The target is a DUF4325 domain-containing protein from Clostridium.

Target sequence: MKIEKINVLCKYSINIEKNKFIIKGDGLFSKEDAEDYIKIFQNAIKTTDVKDLILIIDNGQFRMSFPDTKSFYENVCNAYINAEFKEKYIIMPENDIAKIQIRKNADRIFDYIKVISDINVIE

Starting nanobody, numbered sequentially along the chain: QVKLEESGGGLVQAGGSLRLSCAASGSTSSILAYGWFRQAPGKEREFVADIIVINGTTYYADSVKGRFTIYRDNYKNTVYLQMNSLKPEDTAVYYCNAYASRGFRDYWGQGTQVTVSS

Predicted starting complex, target first:
């Protein structure tokens, strides 16, 4: 399966390679871009047997616009935590603003999802 | 590369006004958004305001909404923050920020001090 969406200031993809369910978000996300993403993710896990898949969330190039981030982070955290993947990993964003956003709005995700430096750490 | 240079900080009485300026140079055509952030001693850097380049949409932190205005000069690479009705809790170093599509990264100025006396 491969889903790719290209918007004005951002793009995102969902891709399954081998046993990995890979999400990548790049660029500057508006509230509307983020809401569109959540719907697509929820539909993808509804139509895919994910129990043997490893979730990899690649936020390396990701940033949200302010100030509409809090409800998005709560909704996406719930979606990631509740999805029945075999294992779950997140790559933290490189940019300072996205780090601040995650720290302030989504810190609880780290109780459930392990941080990795890049996808190559998972073989 | 993008270089940002802030100016316009200083000491002001509570209730006063101040205008910050941020001049951008370098590869400015790739910039998607400009913003202002601030950091008080011992605190994390916090969002103040931003402006989206393509459509001029602005966003503000709740603590400054109605008092601060971010705007751009469309013919200059300069972003402004008009700060009105200043309070002692607005005391901080104010940083200009630019988010660029090239490299998907933030660029920061060196900051300008704003001190609001009671």

All structures and outcomes here were computed, not measured, so a change in binding reflects how a prediction rated that variant's interface.

The first candidate, Y99->W in CDR3, underperformed the starting nanobody in silico. The tyrosine had rested against target G27, L28, R63 and N95, whereas the tryptophan variant could not be placed reliably on the target. The larger ring may have been hard to accommodate in that arrangement.

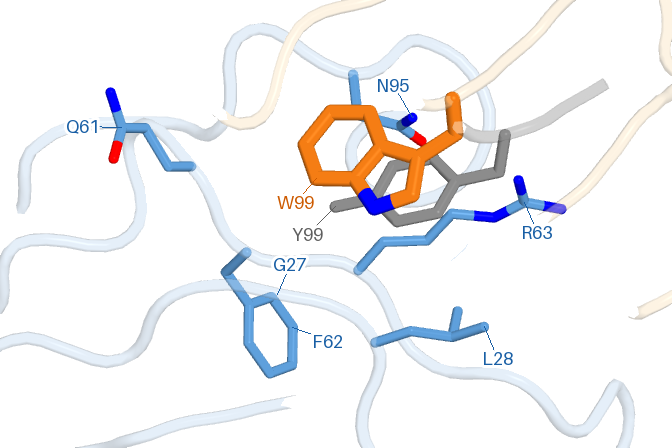
Y99->W near target G27, L28, R63 and N95, with the old side chain gray, the new one orange and target residues blue. In every panel, a dashed line is a polar contact in that particular model; a bond that most other predictions lack is treated as absent in the text.

N97->T, also in CDR3, gave a predicted gain and became the template. The asparagine had only grazed target R63 and I97, but threonine packed against I97, probably because its methyl group suited that aliphatic neighbor. This outcome came despite losses elsewhere, including the salt bridge from binder E44 to target R103.

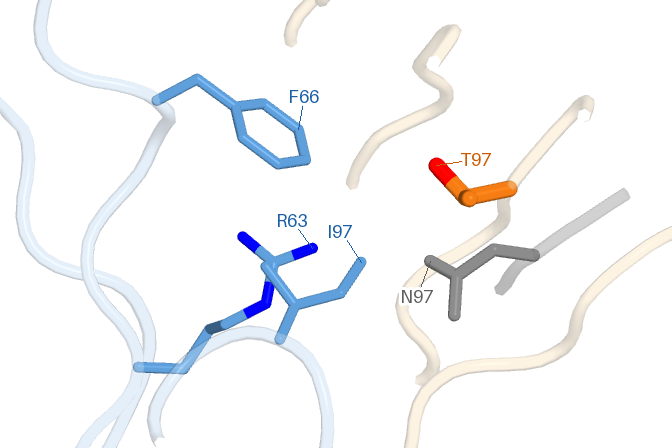
N97->T with target R63, F66 and I97.

Y59->I/T97->P was predicted to bind far worse, and no dependable complex emerged. Binder Y59 in CDR2 had lain against target S65 and F66, and binder T97 against target I97. Either losing the aromatic ring or forcing proline into a likely strand could have been responsible.

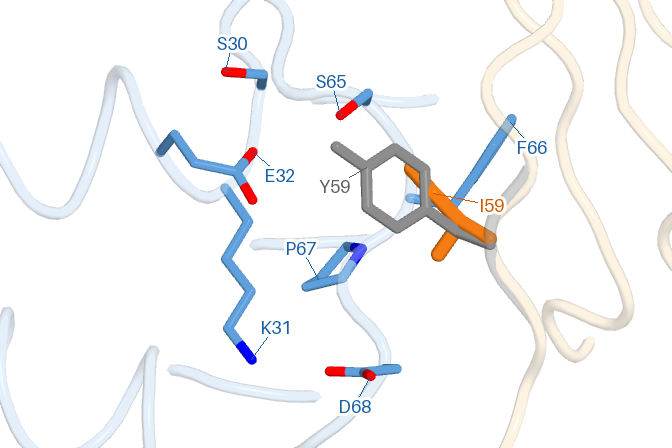
Y59->I, overlaid on the earlier pose, near target S65, F66 and P67.

A large predicted loss followed D106->Y. This CDR3 aspartate had formed a salt bridge with target R63 and hydrogen bonds to N95 and the backbone of I97. Tyrosine, bulky and uncharged, was unlikely to reproduce that network, and the variant had no well-defined binding mode.

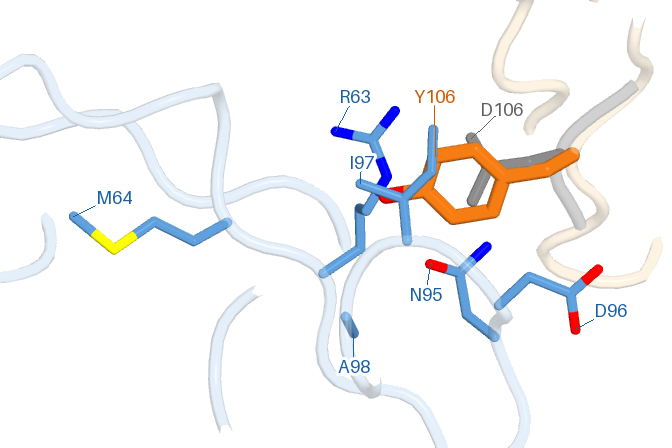
D106->Y, overlaid on the earlier pose, near target R63, N95 and I97.

A33->F in CDR1 came out far behind in the prediction. The alanine had scarcely reached target L28, and with phenylalanine the nanobody's placement became uncertain. A rigid aromatic ring was probably too large or the wrong shape for the gap.

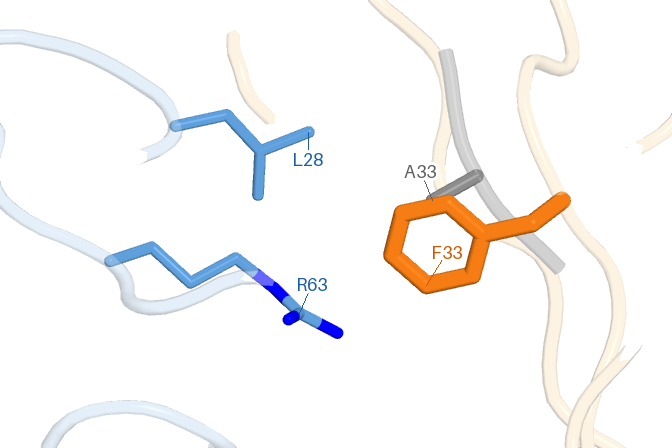
A33->F with target L28 and R63.

With Y59->V, the nanobody underperformed the template in silico. Valine touched target F66 and P67, where tyrosine had touched S65 and F66. New contacts elsewhere, including a salt bridge from binder D50 to target R63, did not compensate, suggesting that the broad ring covered this patch better than a short branched side chain.

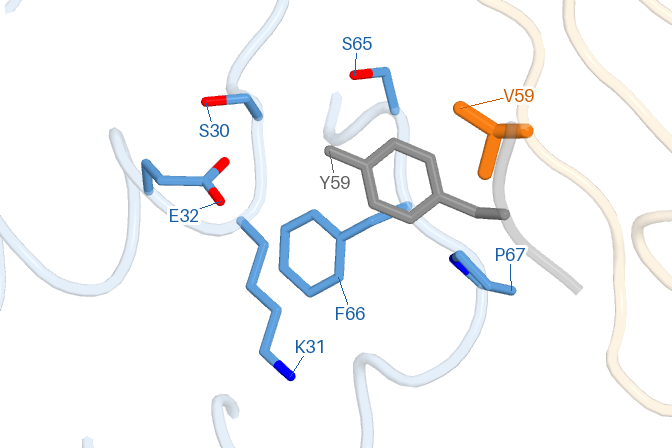
Y59->V with target S65, F66 and P67.

D50->S/Y99->W was predicted to be tolerated, with about the same outcome as the template, which was retained. The nanobody shifted on the target. In CDR2, S50 packed against target F66, which the aspartate had only brushed, while W99 kept target L28 and exchanged R63 for M64. Tryptophan could therefore fit in this background, perhaps helped by the shift.

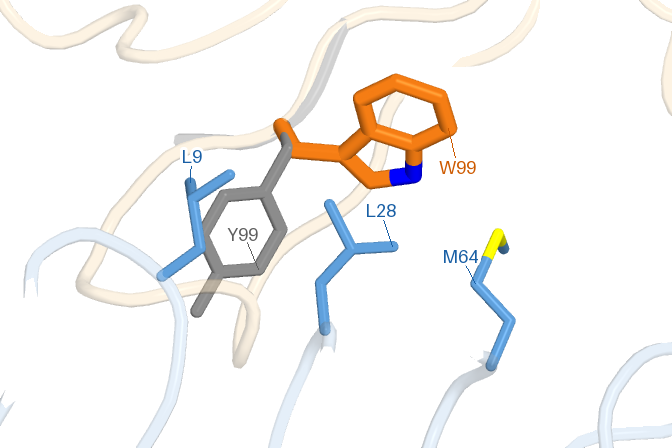
Y99->W, with the old binder overlaid on the new pose, near target L9, L28 and M64.

Y99->A was predicted to be severely damaging. The tyrosine had packed against target L28 and R63, and the alanine variant yielded no credible pose. A lone methyl group presumably could not span the distance to these partners.

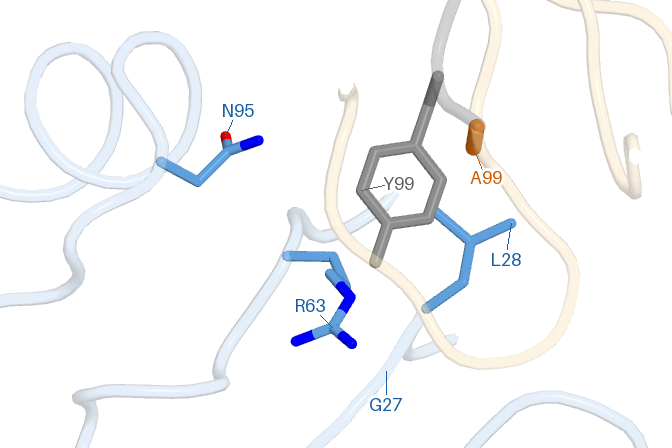
Y99->A with target G27, L28, R63 and N95.

Y99->F outperformed the template in silico and replaced it. Phenylalanine kept the contacts with target L28 and R63 and added N95, while binder D106 gained a hydrogen bond to the backbone of target D96. The site seemed to value the ring, and dropping the hydroxyl may have avoided the cost of burying a polar group.

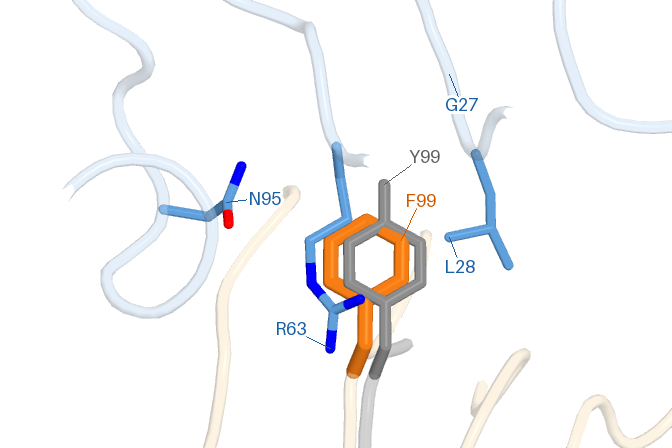
Y99->F with target G27, L28, R63 and N95.

The pair Y59->D/D106->G brought a steep predicted loss and left the binding mode unresolved. It removed both the ring lying on target S65, F66 and P67 and the carboxylate holding target R63 and the D96 and I97 backbone. Other mutations at each position had already fared poorly alone, so both may have contributed.

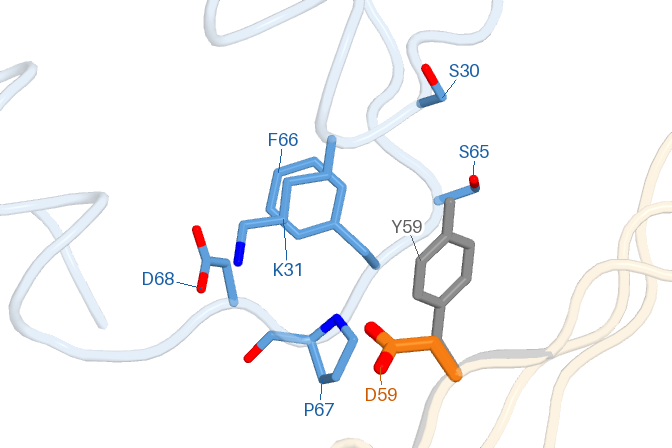
Y59->D, overlaid on the earlier pose, near target S65, F66 and P67.

A33->L/I52->V came out ahead in the prediction, and both mutations entered the template. Leucine packed against target L28 and S65, where alanine had made only a glancing contact with L28. At CDR2 position 52, valine still brushed target L9 and S65 but no longer L28. Leucine may have filled the gap more adaptably than phenylalanine, or valine may have made room for it, but neither mutation was tested alone.

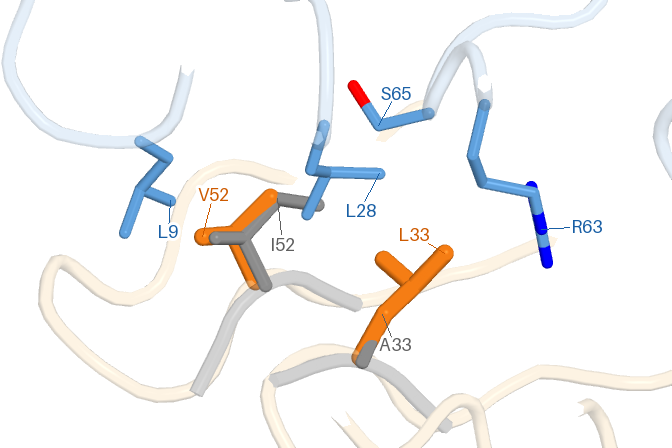
A33->L/I52->V with target L9, L28, R63 and S65.

Y59->R was predicted to bind much worse. Arginine formed a salt bridge with target E32 and kept P67, but gave up the tyrosine's packing on S65 and F66. An exposed ion pair was apparently poor compensation for the aromatic ring.

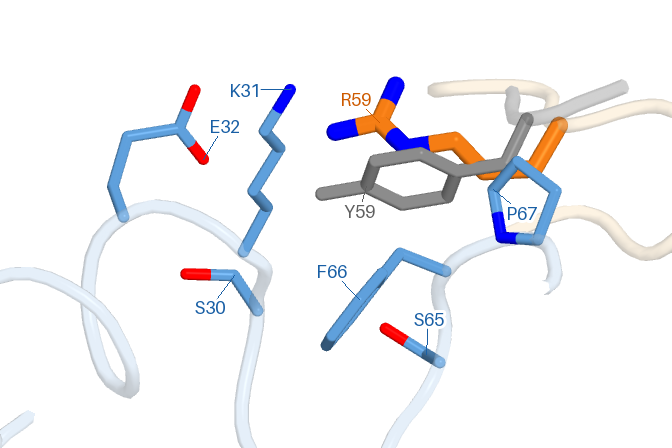
Y59->R with target E32, S65, F66 and P67.

D50->L underperformed by a wide margin in silico. Leucine packed against target F66, which aspartate had hardly met, but the nanobody shifted. Binder F37 gained target M64, while binder L33 and Y59 lost target S65 and binder T97 lost target I97. The leucine may have been too bulky to let the surfaces settle together.

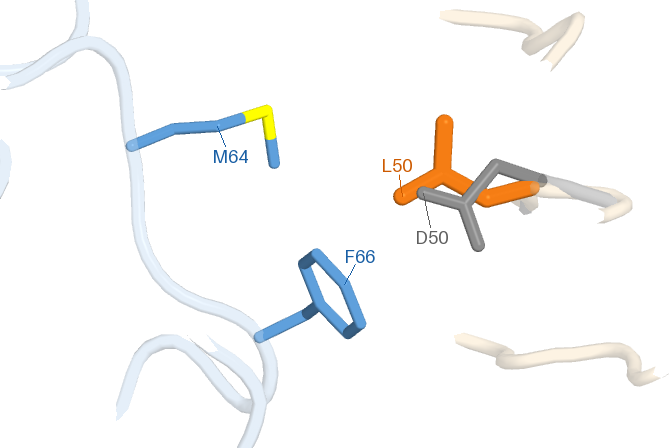
D50->L, with the old binder overlaid on the new pose, near target M64 and F66.

D50->G was predicted to be advantageous and was carried forward. Aspartate had lightly touched target S65 and F66, and glycine made no lasting contact itself. The nanobody shifted, bringing binder L32 onto target L9, L33 onto target F66 and F37 onto target M64. The S65 and I97 contacts lost with leucine were lost here too, so they did not explain the difference. More plausibly, removing the side chain left room for target F66 and let neighboring residues close in.

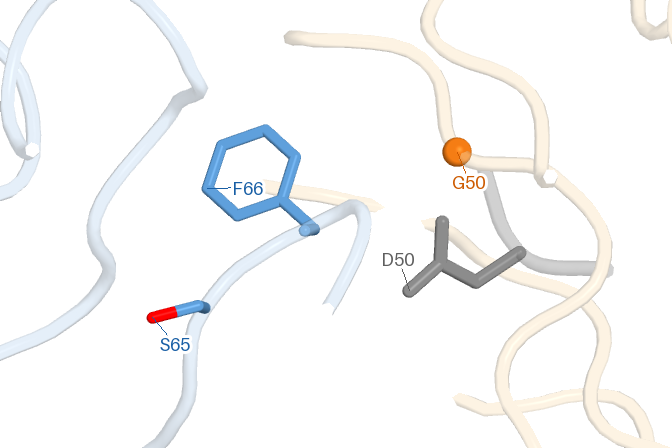
D50->G with target S65 and F66.

F99->D fell far behind the new template in the prediction. Phenylalanine had been packing against target L28 and M64, and the aspartate variant found no convincing position on the target. Even with target R63 nearby, a short charged side chain seemed ill suited to these hydrophobic partners.

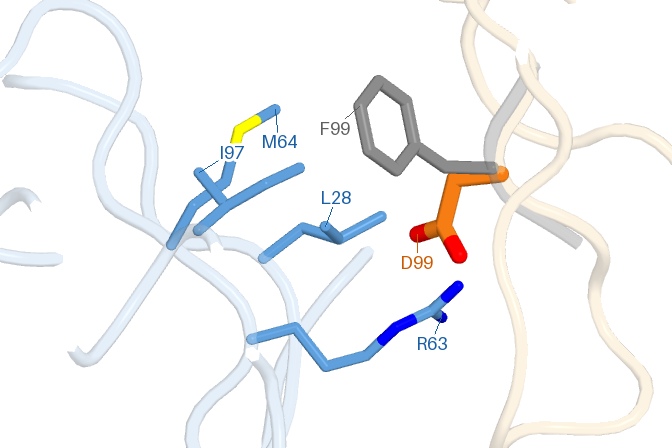
F99->D, overlaid on the earlier pose, near target L28, R63 and M64.

For V52->I/A100->G, the result was a large predicted loss. Binder residue 52 still packed on target L9, and residue 100 in CDR3 kept its backbone hydrogen bond to target R63, so the local contacts did not explain it. Elsewhere, binder E46 lost its salt bridge to target K104, Y59 lost its hydrogen bond to target E32, and F47 traded target P67 for M64. Extra bulk at 52 or a looser CDR3 could have been the cause.

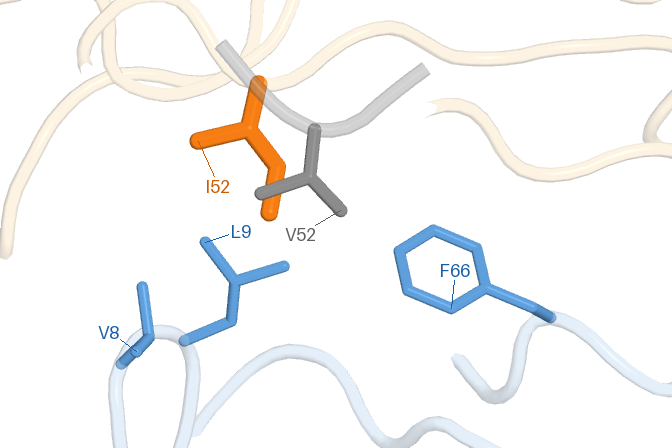
V52->I with target V8, L9 and F66.

The best design overall was the D50->G candidate, carrying A33->L/D50->G/I52->V/N97->T/Y99->F. It was predicted to bind far better than the starting nanobody, with a confidently modelled interface.

Final sequence: QVKLEESGGGLVQAGGSLRLSCAASGSTSSILLYGWFRQAPGKEREFVAGIVVINGTTYYADSVKGRFTIYRDNYKNTVYLQMNSLKPEDTAVYYCTAFASRGFRDYWGQGTQVTVSS

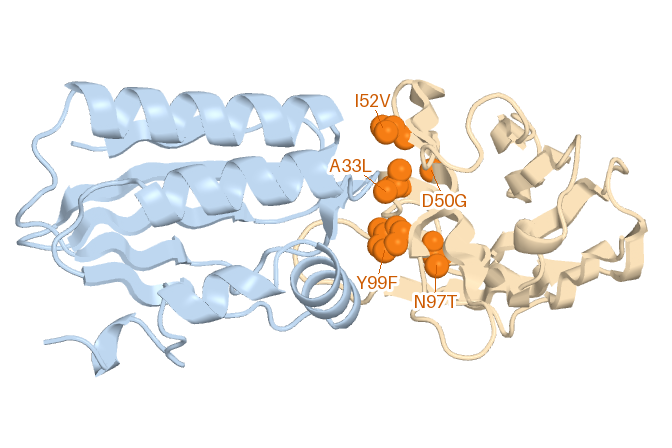
The whole final complex, with the target pale blue, the nanobody pale orange and side chains that differ from the start as orange spheres.

Taken together, the predictions favored a close hydrophobic fit over target L9, L28, M64, F66 and P67. Binder position 99 did best as phenylalanine, against target L28 and M64. Position 59 did best as tyrosine, covering target S30, F66 and P67 and hydrogen bonding to E32. Leucine at 33 and valine at 52 were favored as a pair, position 50 did best as glycine, and threonine was preferred to asparagine at 97, although its contact did not persist. Binder L32, F37, F47 and W108 supplied further packing but were never varied.

On the polar side, the predictions favored keeping binder D106, which paired with target R63 and N95. The backbone of binder A100 also held R63, and the untested framework residues E44 and E46 formed salt bridges with target R103 and K104. The predictions argued against small or charged residues at 99, nonaromatic replacements at 59, phenylalanine at 33, leucine at 50 and loss of the carboxylate at 106. Proline at 97 and glycine at 100 remained suspect, having appeared only in double mutants that fared poorly.